# Fitting an antibody to ferrous iron transport protein A

The site on this bacterial protein posed a mixed chemical problem. Aliphatic and aromatic side chains, which favor burial, lay beside carboxylates and backbone groups, which need polar partners once water is displaced. The binder, an antibody Fv, had to accommodate both.

Target sequence: MVLPLSHMNPGESARIVWIASDPGFKQHLNNLGVCPQEILTCIQNSPRHSMSAYHIRSLTIALRRESANEIFAEILSSRPN

Starting heavy and light variable domains: VH: EVQLQESGPSLVKPSQTLSLTCSVTGDSITSGLSSWIRKFPGNKLEYMGYIGRSGSTVYHPSLKSRISITRDTSKNQYYLQLNSVTTEDTATYYCARYQGEYWGQGTSVTVSS VL: DIVLTQSPATLSVTPGDSVSLSCRASQSVTELLHWYQQKSHESPRLLIKYATILDSGIPSRFSGSGSGTDFTLSINSVETEDFGMYFCQQFFSDVYTFGGGTKLEIK

Predicted complex (target, then binder):
């Protein structure tokens, strides 16, 4: 199932499938390592889900909901604890 | 509250350029996609194209030679220009934001001599 | 361009009937497909996001299913306010496209 990053819960990992941002912003994300086939993990959602933090490779990035809504990924695993 | 309002002429002569404005309040146009969509007589929709937060654009291939989507971030407005119109461009034109979460009320444009 | 084919073109029903509307894509769009409703003299209204997720405020009688190339919008017990046009729209490719629409009308 492919969903936007904004639908991820903390502890879930996903593989990026598609970025539906405009081509210029998509290139900006690619330069940061945010691109199709990369795997990321949701670390935290803010209380209002306006911001979320993700771990990708060795970086932690924060995305506003509007940006997270443009990045689509397949959930690989849930880490229930 | 996010609001979108289309404005521009309701009548354009063939071969002229159609120019429309979308005025956005309650949200910045630099936060995501800003689109133009039209509905033809007969209830068919066409996604004309969009301008994104980076300012880059994507256009429907059938319109690529005639369409321009631009913006003015200081006015929080974005624009449609459609050159060399014909009667086949008669439609209701909508502005829309993001992935279709917000729509203007639409503006009817007739192309007629 | 990814072509979306909606069927049937017109669906005539009585309030209370349950219906399904089809959208078929010329190539896989994964789940990157939205459904819109458009009533006469209104702007399109987003109903279903990402093939299966109801948008906020949409009645639970609406549901979406499918992925890849075959998608279905279902309305359980059609109400009088549901008549109008229904469109699918893909955003998998850079060039977004709509389906041709299904008109839901009273029998």
């Amino acid at each position: 199932m492919v969903l936007p990053l904004s639908h991820m819960n903390p502890g879930e990992s996903a593989r990026i499938v598609w970025i539906a941002s405009d081509p210029g912003f998509k290139q900006h994300l690619n330069n940061l390592g945010v691109c199709p086939q990369e795997i990321l993990t949701c670390i935290q959602n803010s209380p209002r889900h306006s911001m979320s933090a993700y771990h990708i490779r060795s970086l932690t990035i924060a995305l506003r909901r509007e940006s997270a809504n443009e990045i689509f990924a397949e959930i690989l695993s849930s880490r229930p604890n | 509250e996010v609001q979108l309002q289309e404005s521009g002429p309701s009548l354009v002569k063939p071969s002229q350029t159609l120019s429309l404005t979308c005025s956005v309040t309650g949200d910045s146009i630099t936060s995501g996609l800003s689109s133009w969509i039209r509905k033809f007589p007969g209830n068919k929709l066409e996604y004309m194209g969009y301008i994104g937060r980076s300012g880059s654009t994507v256009y429907h291939p059938s319109l690529k030679s005639r369409i321009s989507i631009t913006r003015d971030t200081s006015k929080n407005q974005y624009y449609l220009q459609l050159n060399s119109v014909t009667t086949e461009d008669t439609a209701t034109y909508y502005c829309a934001r993001y992935q279709g979460e917000y729509w203007g009320q639409g503006t009817s444009v007739t192309v007629s001599s | 361009d990814i072509v979306l084919t909606q069927s049937p073109a017109t669906l005539s029903v009585t309030p209370g009937d349950s219906v399904s509307l089809s959208c078929r894509a010329s190539q896989s769009v994964t789940e990157l497909l939205h459904w819109y409703q458009q009533k006469s003299h209104e702007s399109p209204r987003l109903l279903i996001k990402y093939a299966t997720i109801l948008d906020s405020g949409i009645p639970s009688r609406f549901s979406g299913s499918g992925s890849g190339t075959d998608f279905t919008l279902s309305i359980n017990s059609v109400e009088t306010e549901d008549f109008g046009m229904y469109f699918c729209q893909q955003f998998f490719s850079d060039v977004y496209t709509f389906g041709g629409g299904t008109k839901l009308e009273i029998k």

Numbering runs sequentially along each chain rather than following an antibody scheme. All structures and outcomes were computed, not measured. Each trial was compared with the parent sequence, the best design up to that point, and mutations were carried forward only where stated.

## Trial 1

The variant with heavy S54R, S56E and Y98M and light L32Y was predicted to bind far less tightly than the parent sequence. It could not be placed reliably on the target. Heavy Ser54 and Ser56 had donated hydrogen bonds to target Asp22, while light Leu32 had rested against target Trp18 and Phe72. Heavy Tyr98 had no stable contact. With both polar and nonpolar contacts altered, no single mutation could be blamed.

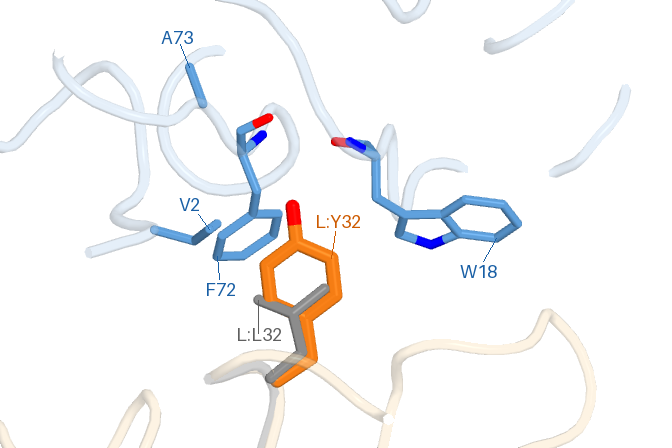
Light L32Y, overlaid on the parent's pose, with the old side chain gray, the new one orange and target Val2, Trp18, Phe72 and Ala73 blue. Each close-up shows one of several predicted models, with close polar atoms joined by dashes; the description keeps to bonds found in a majority of the models.

## Trial 2

Following light F91L, predicted binding weakened sharply, and no dependable pose emerged. Light Phe91 had lain against target Phe72. Leucine is also hydrophobic, so the loss suggested a need for the ring's reach or flat face.

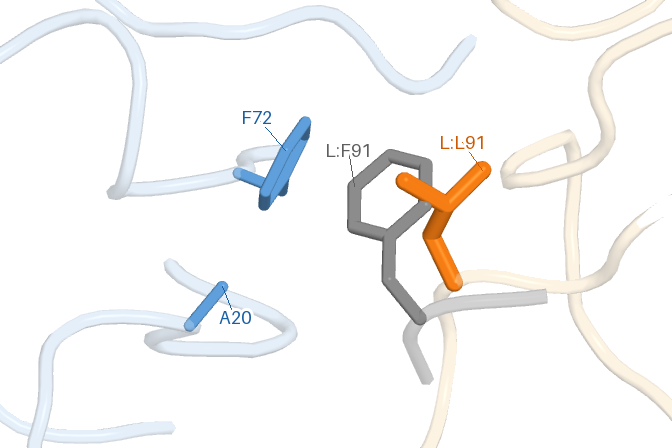
Light F91L beside target Ala20 and Phe72.

## Trial 3

With heavy R53L, S54D and S56G and light E31L, modelled affinity fell steeply. The binder's position became uncertain. Heavy Arg53 had formed a salt bridge with target Glu70 and a hydrogen bond to target Ser67, and light Glu31 had hydrogen-bonded to the backbone of target Val2. Removing these polar groups and the serine hydroxyls, while putting a carboxylate near target Asp22, could all have contributed.

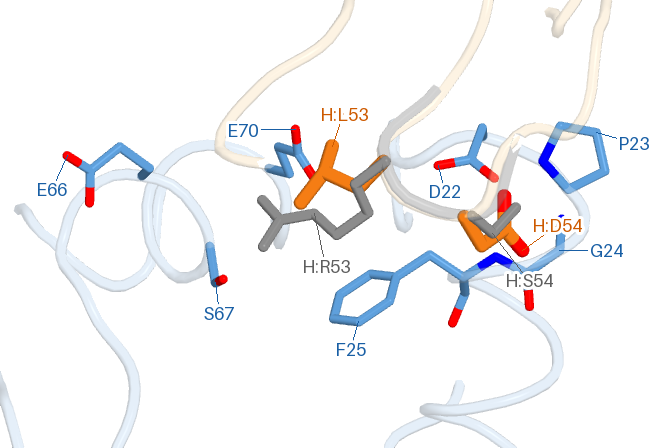
Heavy R53L and S54D, overlaid on the parent's pose, near target Asp22, Phe25, Ser67 and Glu70.

## Trial 4

The heavy Y98S variant was predicted to bind less tightly. Neither tyrosine nor serine held a consistent contact with the target, so the contacts offered no explanation.

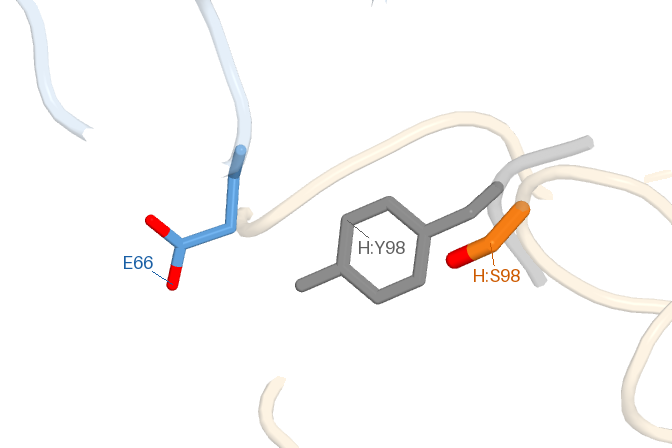
Heavy Y98S with target Glu66.

## Trial 5

After heavy Y98N, the binder was expected to hold the target more weakly. Asparagine made no lasting contact either, but heavy Leu33 lost its packing against target Asp22. Together with the serine result, this hinted that the tyrosine ring supported the binding loops indirectly.

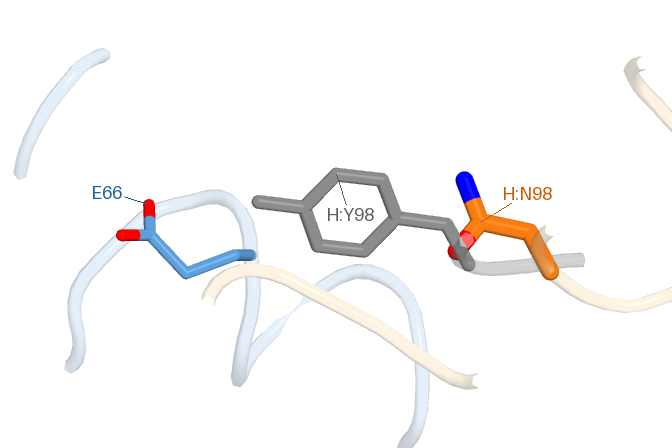
Heavy Y98N with target Glu66.

## Trial 6

Light L32F brought a large drop in computed affinity. Light Leu32 had fitted against target Trp18 and Phe72, whereas the variant had no well-defined pose. A rigid ring may have been too bulky for that space, despite its aromatic neighbors.

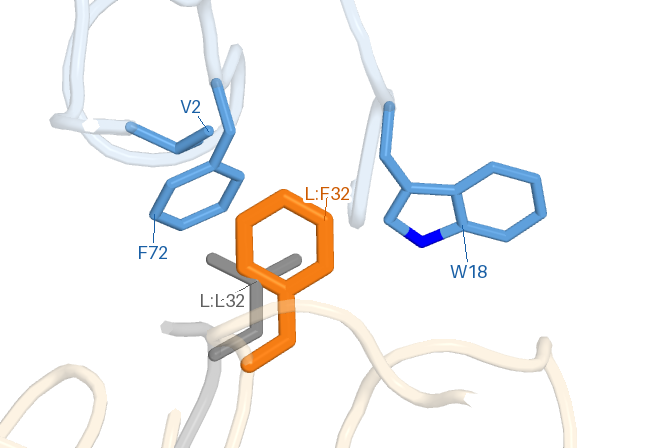
Light L32F among target Val2, Trp18 and Phe72.

## Trial 7

The variant with heavy L33K and light T30V, I53L and S93R was predicted to bind more tightly. It became the parent sequence.

Heavy Lys33 replaced leucine's packing on target Asp22 with a hydrogen bond to the backbone of target Ala20, bringing a donor to an acidic region. Light Val30 kept threonine's contact with target Val17 and added target Val2, a natural match for a nonpolar side chain. Light Leu53 settled against target Leu3, which isoleucine had only grazed, and light Arg93, like serine, merely brushed target Trp18. The gain came although heavy Arg53 lost its salt bridge, and it could be credited only to the set.

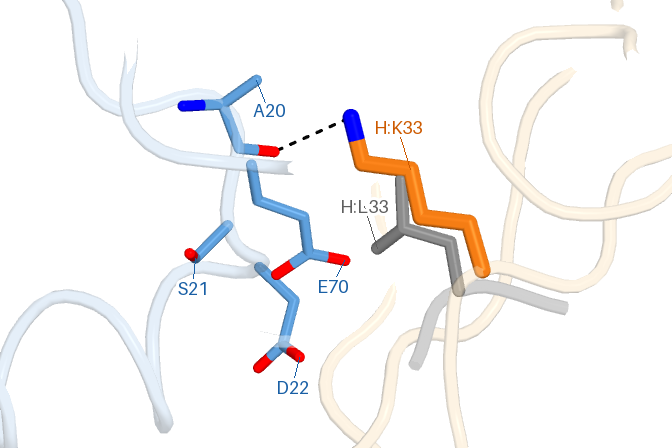
Heavy L33K near target Ala20, Ser21, Asp22 and Glu70.

## Trial 8

Following heavy G32K, R53V and S54Y and light Y50S, predicted binding was much weaker, with no trustworthy pose. Heavy Gly32 had hardly reached target Glu70, but heavy Arg53 and Ser54 had offered side-chain hydrogen bonds to target Ser67 and Asp22, respectively. Light Tyr50 had covered target Leu3, Pro4 and Phe72, a span beyond serine's reach. The individual effects could not be separated.

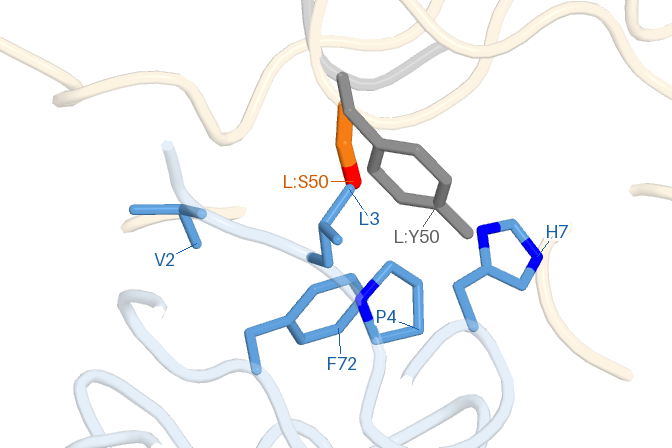
Light Y50S beside target Val2, Leu3, Pro4, His7 and Phe72.

## Trial 9

With heavy Q99W, modelled affinity rose, and the mutation was carried forward. Glutamine had only skimmed target Asn69 and Glu70. Tryptophan packed against target Ala20, Glu70 and Phe72, suggesting that its broad indole filled underused space. Heavy Arg53 also regained its salt bridge with target Glu70, although light Glu31 and Leu53 lost some packing near the target's N-terminus.

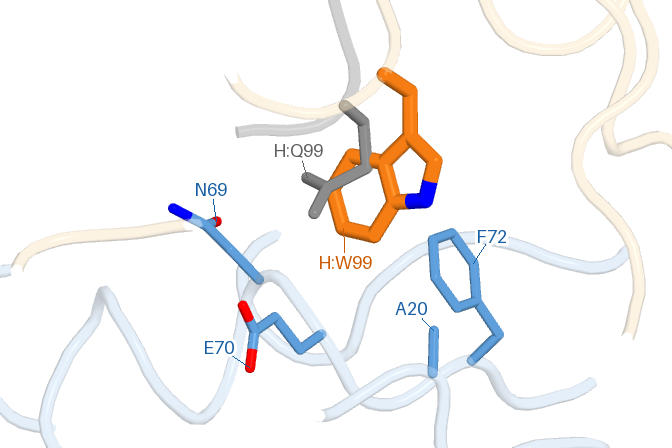
Heavy Q99W among target Ala20, Asn69, Glu70 and Phe72.

## Trial 10

The heavy R53D variant was predicted to bind less tightly. Aspartate preserved the hydrogen bonds to target Asp22, through its backbone, and to target Ser67. However, it replaced arginine's salt bridge with a negative charge close to target Asp22 and Glu70. Repulsion probably outweighed a new salt bridge from heavy Lys33 to target Glu70.

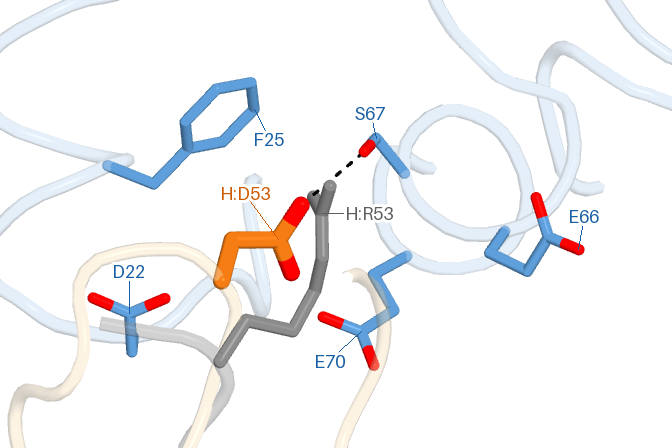
Heavy R53D near target Asp22, Phe25, Glu66, Ser67 and Glu70.

## Trial 11

After light T52F, the binder was expected to hold the target about as tightly as before, and the parent sequence was kept. Threonine had scarcely met target Met1, whereas phenylalanine packed against target Met1 and Leu3. Extra contact beside a possibly flexible chain end apparently added little.

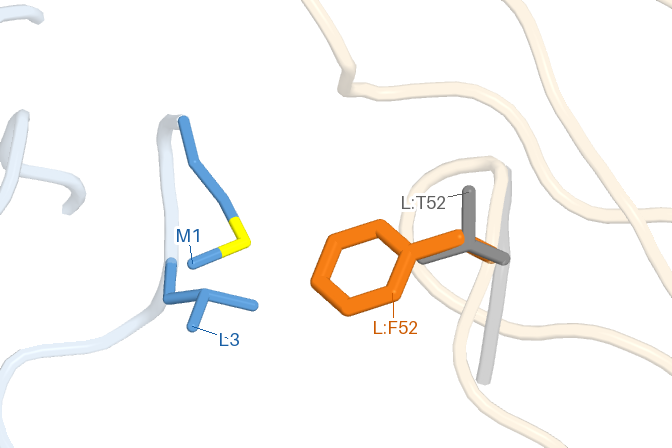
Light T52F beside target Met1 and Leu3.

## Trial 12

Light L32Y, now on its own, sharply lowered computed affinity. Tyrosine kept leucine's contact with target Trp18 but lost target Phe72. Neighboring light Val30 and Glu31 also lost contacts with target Met1 and Val2, including the backbone hydrogen bond. As with phenylalanine, the ring seemed too large, here disturbing the loop's fit.

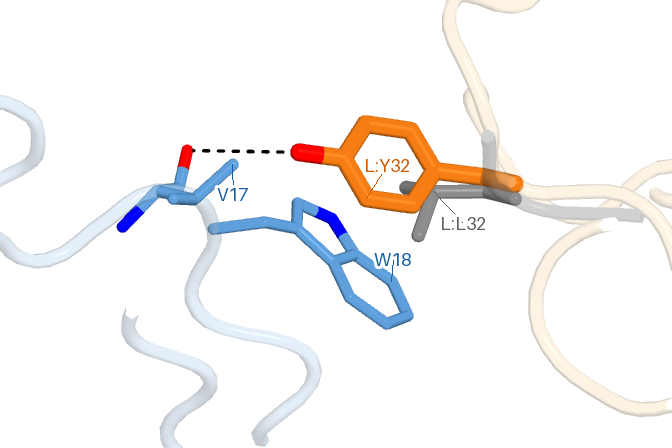
Light L32Y, with the parent overlaid on the new pose, near target Val17 and Trp18.

## Trial 13

The light Y96F variant was predicted to bind about as tightly as the parent sequence, and it was not adopted. Tyrosine had packed against target Trp18, while phenylalanine made only a glancing contact. The hydroxyl appeared dispensable in this background.

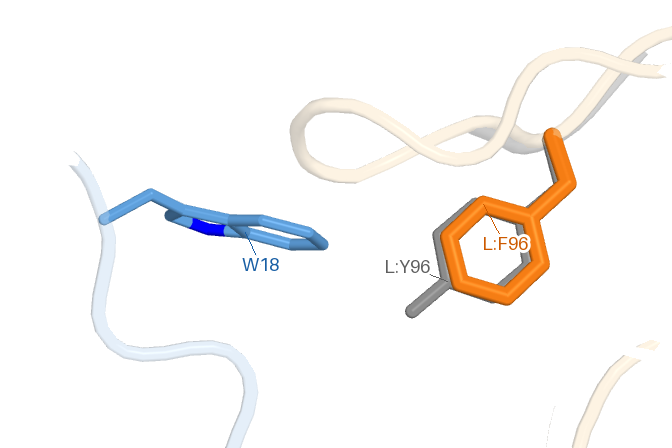
Light Y96F beside target Trp18.

## Trial 14

Following heavy S54Y, predicted binding tightened, giving a new parent sequence. Serine's side-chain hydrogen bond to target Asp22 disappeared, but the backbone bond remained, and the ring lay against target Asp22 and Phe25. Heavy Gly55 and Ser56 gained backbone hydrogen bonds to target Asp22, while heavy Tyr50, Arg53 and Ser56 lost some packing.

Backbone NH groups lining a turn can cradle a carboxylate, and that arrangement plausibly explained the gain. The same mutation had been part of trial 8, a reminder that a combination can mask a useful change.

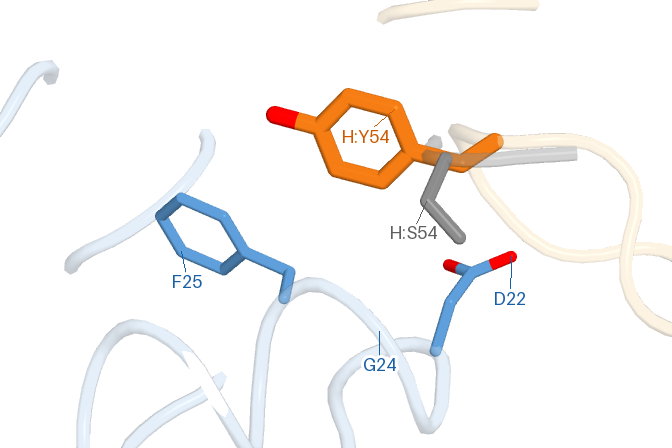
Heavy S54Y near target Asp22, Gly24 and Phe25.

## Trial 15

With heavy Y54E and light Y50H, R93Y and Y96W, modelled affinity fell a long way. No reliable pose was found. Heavy Tyr54 gave way to a carboxylate beside target Asp22, and light Tyr50 to a smaller ring beside target Leu3 and Pro4. Light Arg93 and Tyr96 had both packed against target Trp18. Repulsion or poor fit was plausible, but neither was isolated.

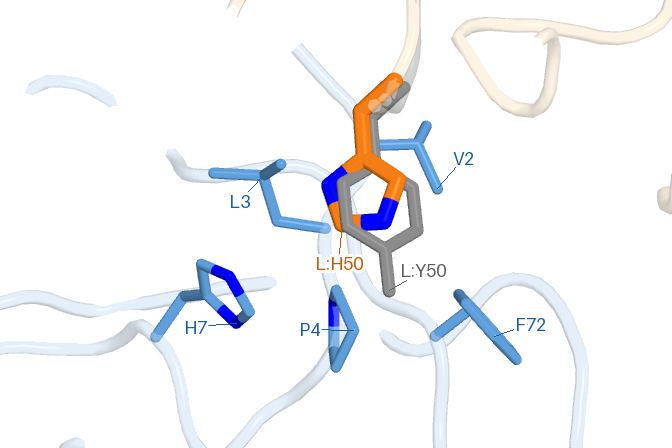
Light Y50H, overlaid on the parent's pose, near target Leu3, Pro4 and Phe72.

## Trial 16

The heavy R53G variant was predicted to bind far less tightly. Arginine had packed against target Glu66 and Glu70 and hydrogen-bonded to target Ser67 and, through its backbone, Asp22. Glycine kept only a faint contact with target Asp22. Since aspartate had preserved the hydrogen bonds and cost less against its own parent, this position probably supplied loop shape and polar contacts as well as charge.

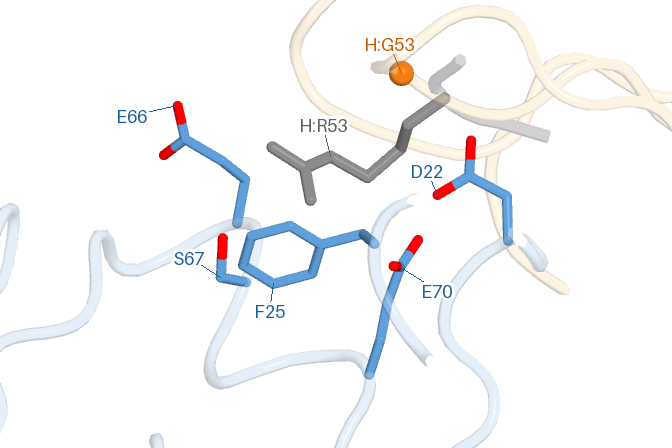
Heavy R53G near target Asp22, Glu66, Ser67 and Glu70.

## Trial 17

After heavy G52T and light Y50R, L53I and F92M, expected binding was much weaker. Heavy Thr52 hydrogen-bonded to target Asp22, which glycine had only grazed, but heavy Arg53, Tyr54 and Gly55 lost their backbone bonds to it. Light Arg50 traded packing on target Leu3 and Pro4 for contact with target Phe72 and a hydrogen bond to the target Val2 backbone. Light Ile53 drew back from target Met1, and light Met92 kept target Trp18 but lost Val17. Disruption of the carboxylate cradle was a likely cause, though no mutation was tested alone.

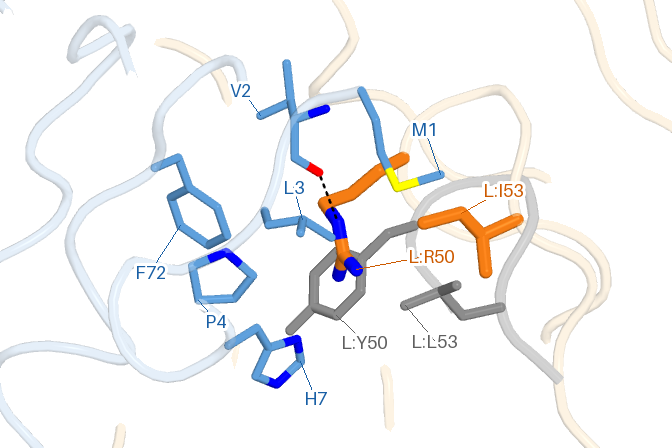
Light Y50R and L53I near target Met1, Val2, Leu3, Pro4 and Phe72.

## What this target wants from a binder

The best design came from trial 14, carrying heavy L33K, S54Y and Q99W and light T30V, I53L and S93R. It was predicted to bind far more tightly than the starting antibody, with a confidently modelled interface.

Final sequence: VH: EVQLQESGPSLVKPSQTLSLTCSVTGDSITSGKSSWIRKFPGNKLEYMGYIGRYGSTVYHPSLKSRISITRDTSKNQYYLQLNSVTTEDTATYYCARYWGEYWGQGTSVTVSS VL: DIVLTQSPATLSVTPGDSVSLSCRASQSVVELLHWYQQKSHESPRLLIKYATLLDSGIPSRFSGSGSGTDFTLSINSVETEDFGMYFCQQFFRDVYTFGGGTKLEIK

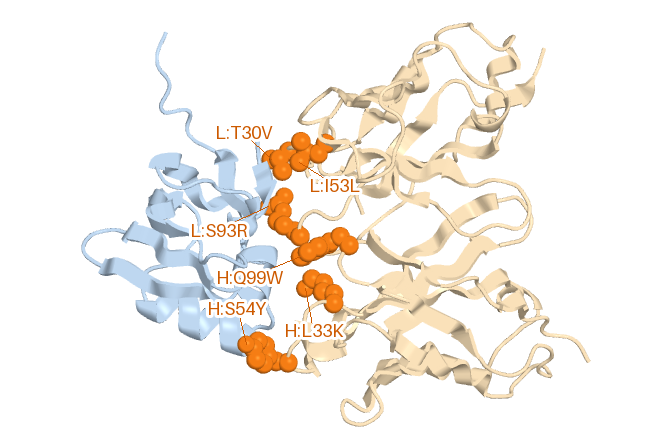
The final complex, with the target pale blue, the binder pale orange and side chains that differ from the start as orange spheres.

On the acidic side, the predictions favored backbone donors from heavy residues 53 to 56 around target Asp22, arginine at heavy 53 reaching target Glu66, Ser67 and Glu70, and tyrosine at heavy 54 against target Phe25. Heavy Lys33 added a hydrogen bond to the target Ala20 backbone, though its benefit was never isolated.

On the nonpolar side, they favored large rings at heavy 99 and light 91 against target Phe72, but a compact leucine at light 32 against target Trp18 and Phe72. Light Val30, Glu31, Tyr50 and Leu53 covered the target's N-terminus, and light Phe92, Arg93 and Tyr96 met target Trp18, with less direct evidence for each choice.

The predictions argued against an acid or glycine at heavy 53, a ring at light 32, leucine at light 91, and small polar replacements for heavy Tyr98, even though that residue made no stable contact with the target.